Redesigning a nanobody against a head decoration protein

The target is a head decoration protein from Pseudomonadota: MTVLTQPPGMGDVLKYELNPNFTRESVTLLAGAAYPVGAVLGRITASGKYKLATSGGTDGAQTAAAVLLYAVDATAADASALVVTRGPAIVSKAALVFDATVDDPAKTVTKHGQLTALGIIPRDTA

The starting nanobody, numbered sequentially along its chain: QVQLQESGGGLVQAGGSLRLSCAASGTSGRVLVMGWYRQAPGKERELVASILDEGIANYADSVKGRFTISRDNAKNTVYLQMNSLKPEDTAVYYCAVDVLYDDDYENARKYWGQGTQVTVSS

A model of the two together, with the target as the first chain:
């Protein structure tokens, strides 16, 4: 069976959220990448800008700090983005998108734990 | 019918402590999130603290380090320990719960308590 697919939207990632005025922030995404819906982001301590959260490194972005709600093209320049930075919120595990350094299940579990500590709970959802 | 019973409000001197409690009854769903909101005269209602059924708490910046939220899932009861109270904490405090039916996060329903007055005198 061939299934027609649409690009992921916010509702594919964010399944529950207590209060968007509390859980969401506008942040700056670091230039040099296109960021998809569901990107797991870390905050660079020196600049306060966000990029894909890495496995490893020391710039601060090695710790997951947010989940991206809408796709943002920051290839040419820094760009503003709307993200969830704290809970209570439930996100779909399957819809999360990780940096290339998060390349095995143990690293993925680590990112889930980092999000859980913020109250952003990854769960298997339909 | 879901009912929320709040208690523990009152008058307290600045620097003092109060403990609020709120018991939820009459729900056939799972109480996913329990929380406390407050509303001072002339201001919008704001989230103070919330706690998920897994025990993960989130706090407004203005109360971090002074307030502690906890819940007893067996009793569907949420508590707010308020220490180092300031006059600016004076407000009506509302308990709220988000109830999940059929494990469908998109159908979560919010229920509110009647509110309890907290007054912090200088």
């Amino acid at each position: 069976m061939t299934v027609l697919t649409q690009p992921p939207g916010m509702g594919d990632v964010l399944k529950y959220e207590l209060n968007p005025n509390f859980t969401r922030e506008s942040v700056t995404l670091l230039a040099g990448a296109a960021y998809p819906v569901g990107a797991v982001l870390g905050r660079i301590t020196a600049s306060g800008k966000y990029k894909l959260a890495t496995s490893g490194g020391t710039d601060g972005a090695q710790t997951a700090a947010a989940v991206l709600l809408y796709a943002v093209d920051a290839t040419a320049a820094d760009a503003s983005a709307l993200v969830v930075t704290r809970g209570p919120a439930i996100v779909s595990k399957a819809a999360l998108v990780f940096d290339a350094t998060v390349d095995d299940p143990a690293k993925t579990v680590t990112k889930h734990g980092q999000l859980t500590a913020l109250g952003i709970i990854p769960r298997d959802t339909a | 019918q879901v009912q929320l019973q709040e208690s523990g409000g009152g008058l307290v001197q600045a620097g003092g402590s109060l403990r609020l409690s709120c018991a939820a009854s009459g729900t056939s769903g799972r109480v996913l999130v329990m929380g406390w909101y407050r509303q001072a005269p002339g201001k919008e209602r704001e989230l103070v603290a919330s706690i998920l059924d897994e025990g993960i708490a989130n706090y407004a910046d203005s109360v971090k380090g002074r307030f502690t939220i906890s819940r007893d899932n067996a009793k569907n009861t949420v508590y707010l320990q308020m220490n180092s109270l300031k006059p600016e904490d004076t407000a009506v405090y509302y308990c709220a719960v988000d109830v999940l039916y059929d494990d469908d996060y998109e159908n979560a329903r919010k229920y509110w308590g009647q509110g309890t007055q907290v007054t912090v005198s200088s």

All structures and binding effects here are computed predictions, not measurements.

What does L52M+N58Y do to affinity for the target? It is predicted to lower it sharply, with no reliable pose. In the starting design, our baseline, the binder's CDR2 residue Leu52 rests against the target's Pro88, Gly119 and Ile121. Binder Asn58 fits against target Phe22, Gly87 and Pro88 and hydrogen-bonds to the Leu118 backbone. Tyrosine may be too bulky there.

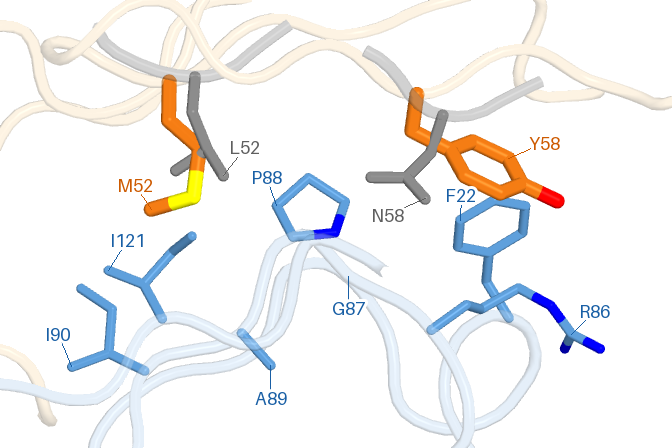
N58Y and L52M near target Phe22, Pro88 and Ile121, with old side chains gray, new ones orange and target residues blue. The close-ups each come from a single predicted structure, whose polar contacts are dashed; a bond that most other predictions lack is treated as absent in the text.

Does binding rise after E54V+I56L+Y59K? No, it is predicted to fall. Leu56 keeps isoleucine's contact with target Thr116, but binder residues 53 and 54 both lose salt bridges to target Arg123, and residue 59 loses its backbone hydrogen bond to target Arg86. A new bridge from binder Glu106 to target Lys15 apparently cannot compensate.

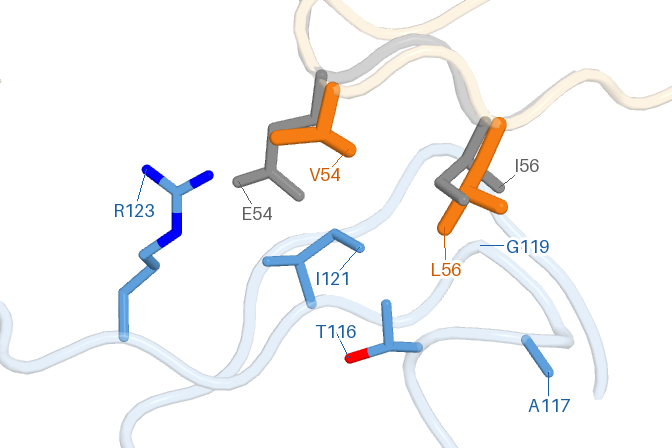
I56L and E54V near target Thr116, Ile121 and Arg123.

Is the V33K+Y59G variant predicted to be the better binder? No, it is predicted to be far worse, and its placement is uncertain. Val33, in CDR1, sits against the target's Tyr16, Leu18 and Pro88. Lysine probably puts an unwelcome charge in that greasy patch, while glycine may loosen CDR2.

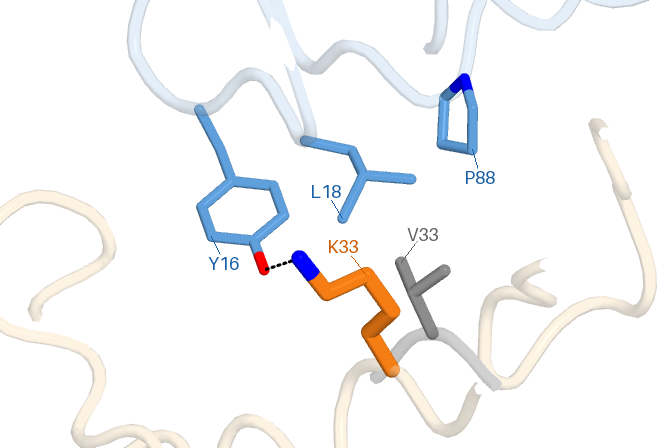
V33K near target Tyr16, Leu18 and Pro88.

What does I56Y+D98N do to affinity? Predicted affinity drops steeply, and no dependable pose emerges. The binder's Ile56 leans on target Thr116, and its CDR3 residue Asp98 touches and hydrogen-bonds to target Tyr16. A ring may crowd the first site, or a neutral amide may weaken the bond at the second.

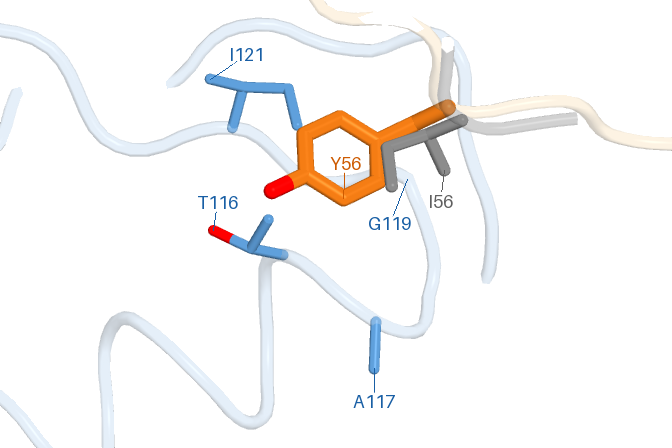
I56Y near target Thr116 and Ile121.

Does binding improve after L32I+Y105E? No, it is predicted to fall a long way, with no convincing complex. Binder Leu32 touches target Tyr16, while binder Tyr105 spreads across target Lys15, Tyr16, Ile90 and Thr125 and hydrogen-bonds to Arg123. Glutamate complements the nearby positive charges but probably cannot replace the ring's broad surface.

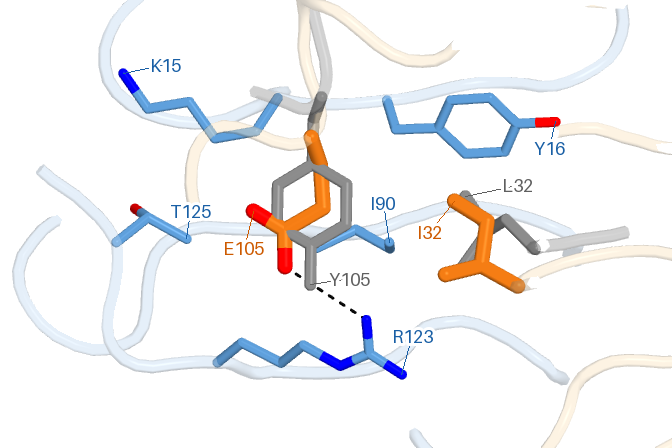
Y105E and L32I near target Lys15, Tyr16, Ile90 and Arg123.

Is D98E+E106D predicted to make a better binder? No, a far worse one. Glu98 keeps the hydrogen bond to target Tyr16, and Asp106 gives up only a faint touch on target Lys15. However, binder Val33 loses target Leu18 and Pro88, and binder Ala108 loses Tyr16. Despite new contacts elsewhere, the longer acid may be nudging its neighbors out of place.

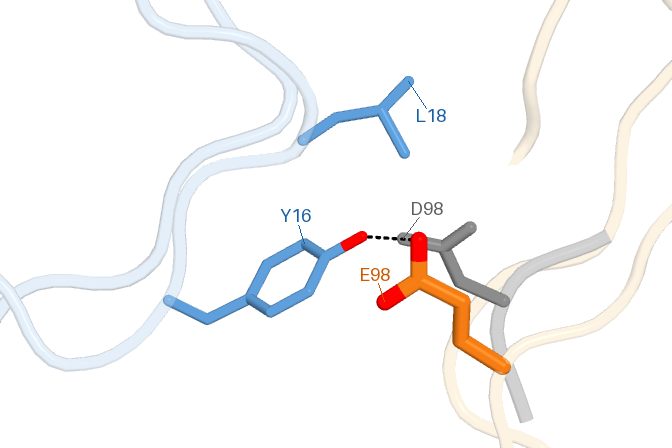
D98E near target Tyr16 and Leu18.

What does L52F+Y59L do to affinity? It raises predicted affinity, and this step becomes the baseline. Phe52 keeps leucine's contacts with target Pro88 and Ile121, leaves Gly119, and reaches Tyr16, Ala89 and Ile90. Binder Ile56 now meets Ile121, and binder Asn58 adds a hydrogen bond to the target's Gly87 backbone. Better hydrophobic coverage plausibly outweighs the losses, which include Leu59's missing bond to target Arg86 and binder Asp53's bridge to target Arg123.

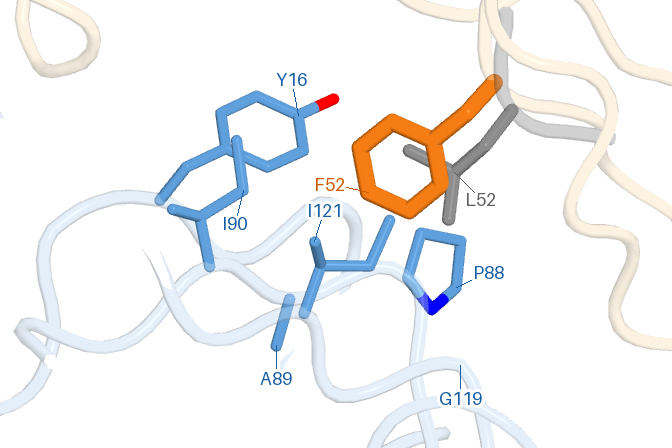
L52F near target Tyr16, Pro88, Ala89, Ile90 and Ile121.

Does binding rise after V31I+E54V+E106R? Yes, it is predicted to rise, and all three swaps join the baseline. Binder residue 31 has no lasting target contact in either form, and residue 106 only grazes target Lys15. Val54 gives up the salt bridge to target Arg123 and brushes Ile121. These contacts do not explain the gain, but they suggest the bridge is dispensable here.

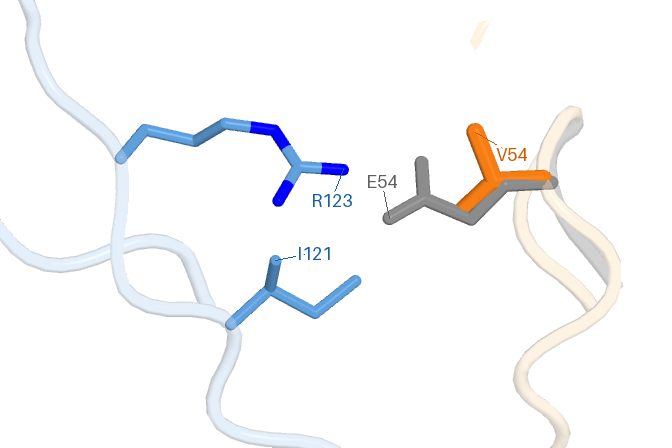
E54V near target Ile121 and Arg123.

Is the N58W+K110M variant predicted to bind better? No, far worse, without a trustworthy pose. Binder Lys110, in CDR3, only skims target Leu18, whereas Asn58 hydrogen-bonds to the backbone of target Gly87 and Leu118. Tryptophan is unlikely to reproduce that compact polar fit, making it the likelier cause.

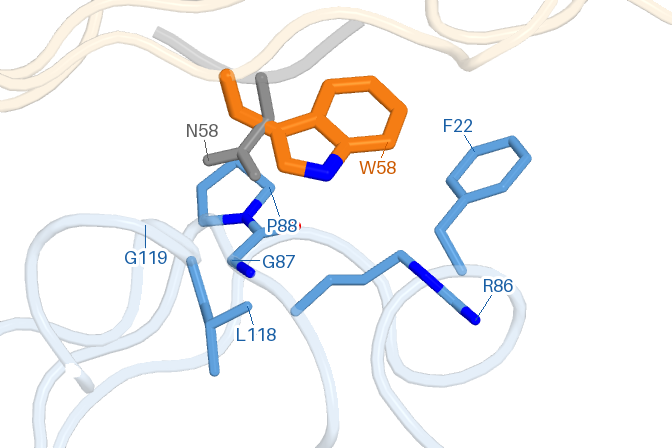
N58W near target Phe22, Gly87, Pro88 and Leu118.

What does F52R+D98N do to affinity? It is predicted to cut it severely, leaving the pose unresolved. Arginine brings charge to the hydrophobic patch under binder Phe52, and Asn98 again alters the binder's hydrogen-bond partner for target Tyr16. Either could be responsible.

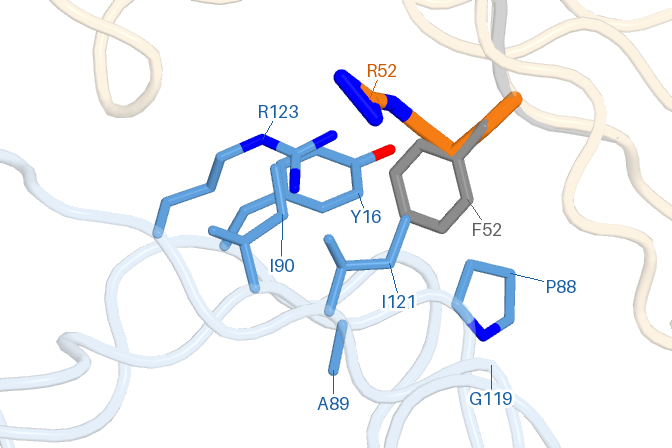
F52R, laid onto the earlier design's pose, near target Tyr16, Pro88, Ile90 and Ile121.

Does binding rise after V54N+K110R? No, it is predicted to fall. Asn54, like valine, hardly reaches target Ile121 and Arg123. Arg110 turns a glancing touch on target Leu18 into close contact and a backbone hydrogen bond, and binder Ala108 settles against target Tyr16. The added contacts leave the decline unexplained.

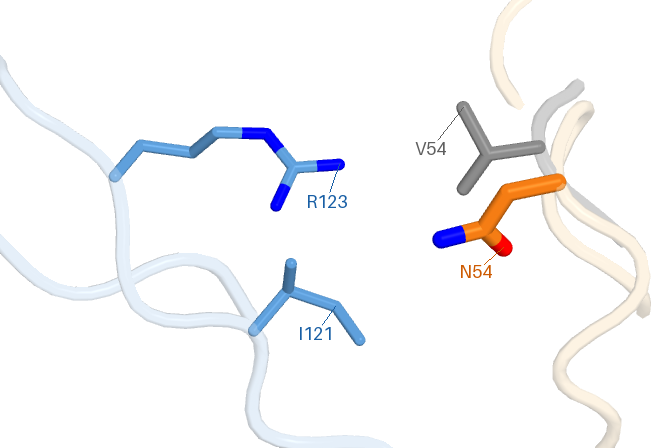
V54N near target Ile121 and Arg123.

Is F52V+I56N predicted to give the better binder? No, a much worse one. Val52 merely grazes target Pro88 and Arg123, leaving the ring's patch uncovered. Asn56 trades nonpolar contact with target Thr116 and Ile121 for a hydrogen bond to the Thr116 backbone, and binder Asn58 loses its bond to target Gly87. Binder Asp53 regains its bridge to Arg123, but polar gains seem a poor substitute for hydrophobic contact.

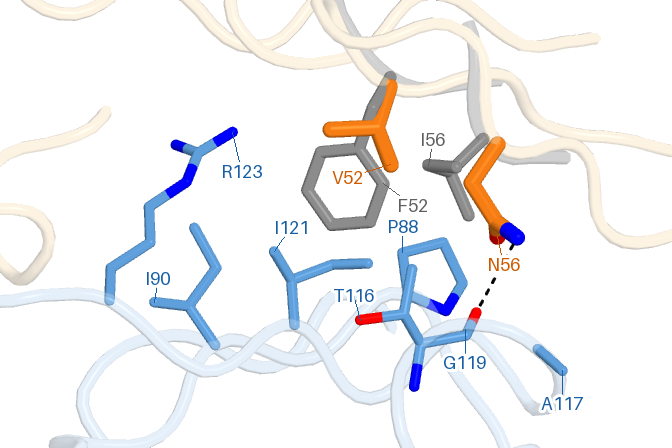
F52V and I56N near target Pro88, Ile90, Thr116 and Ile121.

What does F52N+V54I do to affinity? It lowers predicted affinity drastically, and no clear pose remains. The binder's residue 54 is peripheral and changes little. The stronger suspect is small, polar Asn52, which is ill suited to covering the target's Tyr16, Pro88 and Ile90.

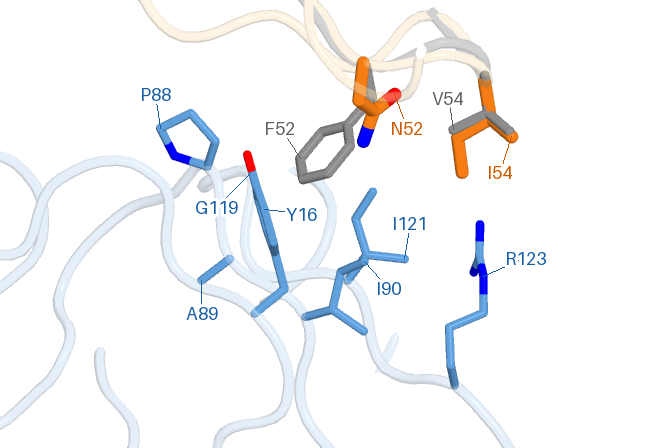
F52N and V54I, laid onto the earlier design's pose, near target Tyr16, Pro88 and Ile121.

Does binding improve after L32V+Y105I+R106G? No, it is predicted to fall sharply, with no credible docking. Binder Leu32 and Tyr105 both lie against target Tyr16 and Ile90, so shrinking them probably strips that surface of cover. Glycine at 106 removes little contact but may make CDR3 floppier.

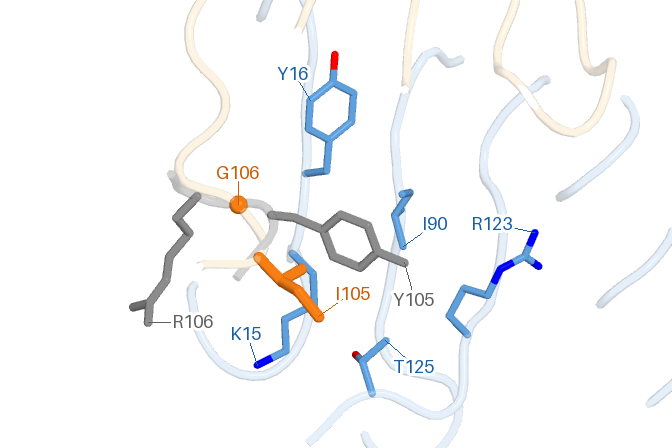
Y105I and R106G, laid onto the earlier design's pose, near target Lys15, Tyr16 and Ile90.

Is the N58T+Y105H variant predicted to be the better binder? No, it is predicted to be far worse. Thr58 still touches target Phe22, Gly87 and Pro88 but loses both backbone hydrogen bonds. His105 keeps target Ile90 and bonds to Arg123, yet lets go of Lys15 and Tyr16. Both side chains may simply be too short.

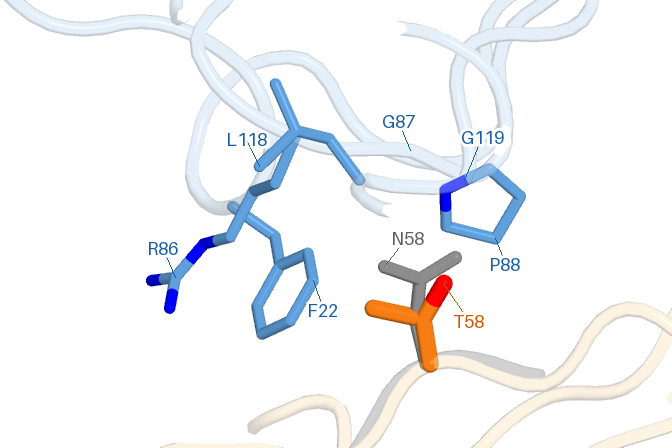
N58T near target Phe22, Gly87, Pro88 and Leu118.

What does V99I+K110H do to affinity? It is predicted to raise it, and both swaps enter the baseline. Binder residue 99 makes no sustained target contact before or after, His110 skims target Leu18 as lysine does, and binder Val33 loses Leu18. The contacts offer no explanation, though a better-supported CDR3 is conceivable.

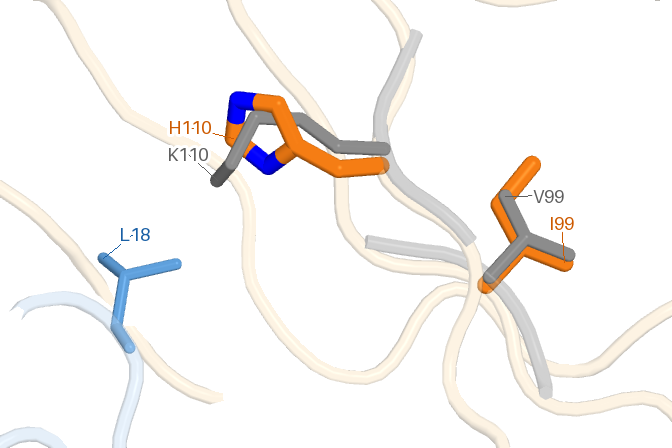
K110H and V99I, with target Leu18.

The best design overall carries V31I+L52F+E54V+Y59L+V99I+E106R+K110H. It has a confidently modelled interface and is predicted to bind far better than the start.

Its sequence is: QVQLQESGGGLVQAGGSLRLSCAASGTSGRILVMGWYRQAPGKERELVASIFDVGIANLADSVKGRFTISRDNAKNTVYLQMNSLKPEDTAVYYCAVDILYDDDYRNARHYWGQGTQVTVSS

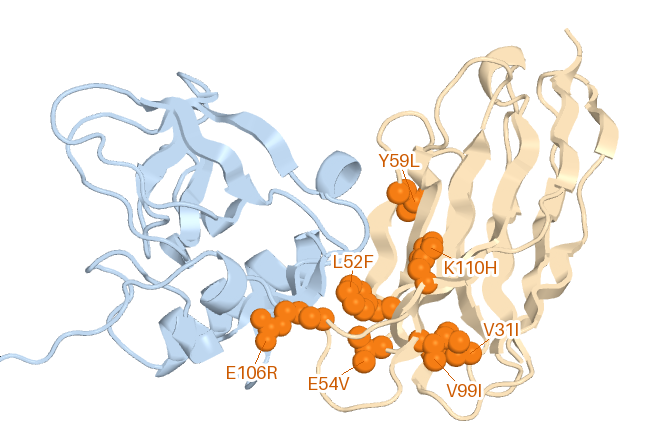
The whole final complex, with the target pale blue, the binder pale orange and side chains that differ from the start as orange spheres.

So what does this target want? No swap is tested alone, but the predictions favor broad hydrophobic cover over its Tyr16, Pro88, Ile90 and Ile121. On the binder, that means phenylalanine at 52 and tyrosine at 105, supported by Leu32, Val33 and Ile56. They also favor Asn58 for bonding to the target's Gly87 and Leu118 backbone, and Asp98 for its Tyr16. In the binder's framework, the untested Leu47 covers target Leu18 and Phe22, and Asp61 pairs with target Arg86.

The predictions argue against small or charged side chains at binder positions 52 and 105, lysine at 33, bulky rings at 56 or 58, and even conservative changes at 58 or 98. Salt bridges to the target's Arg123 appear optional, and extra polar contacts are not worth the loss of hydrophobic cover.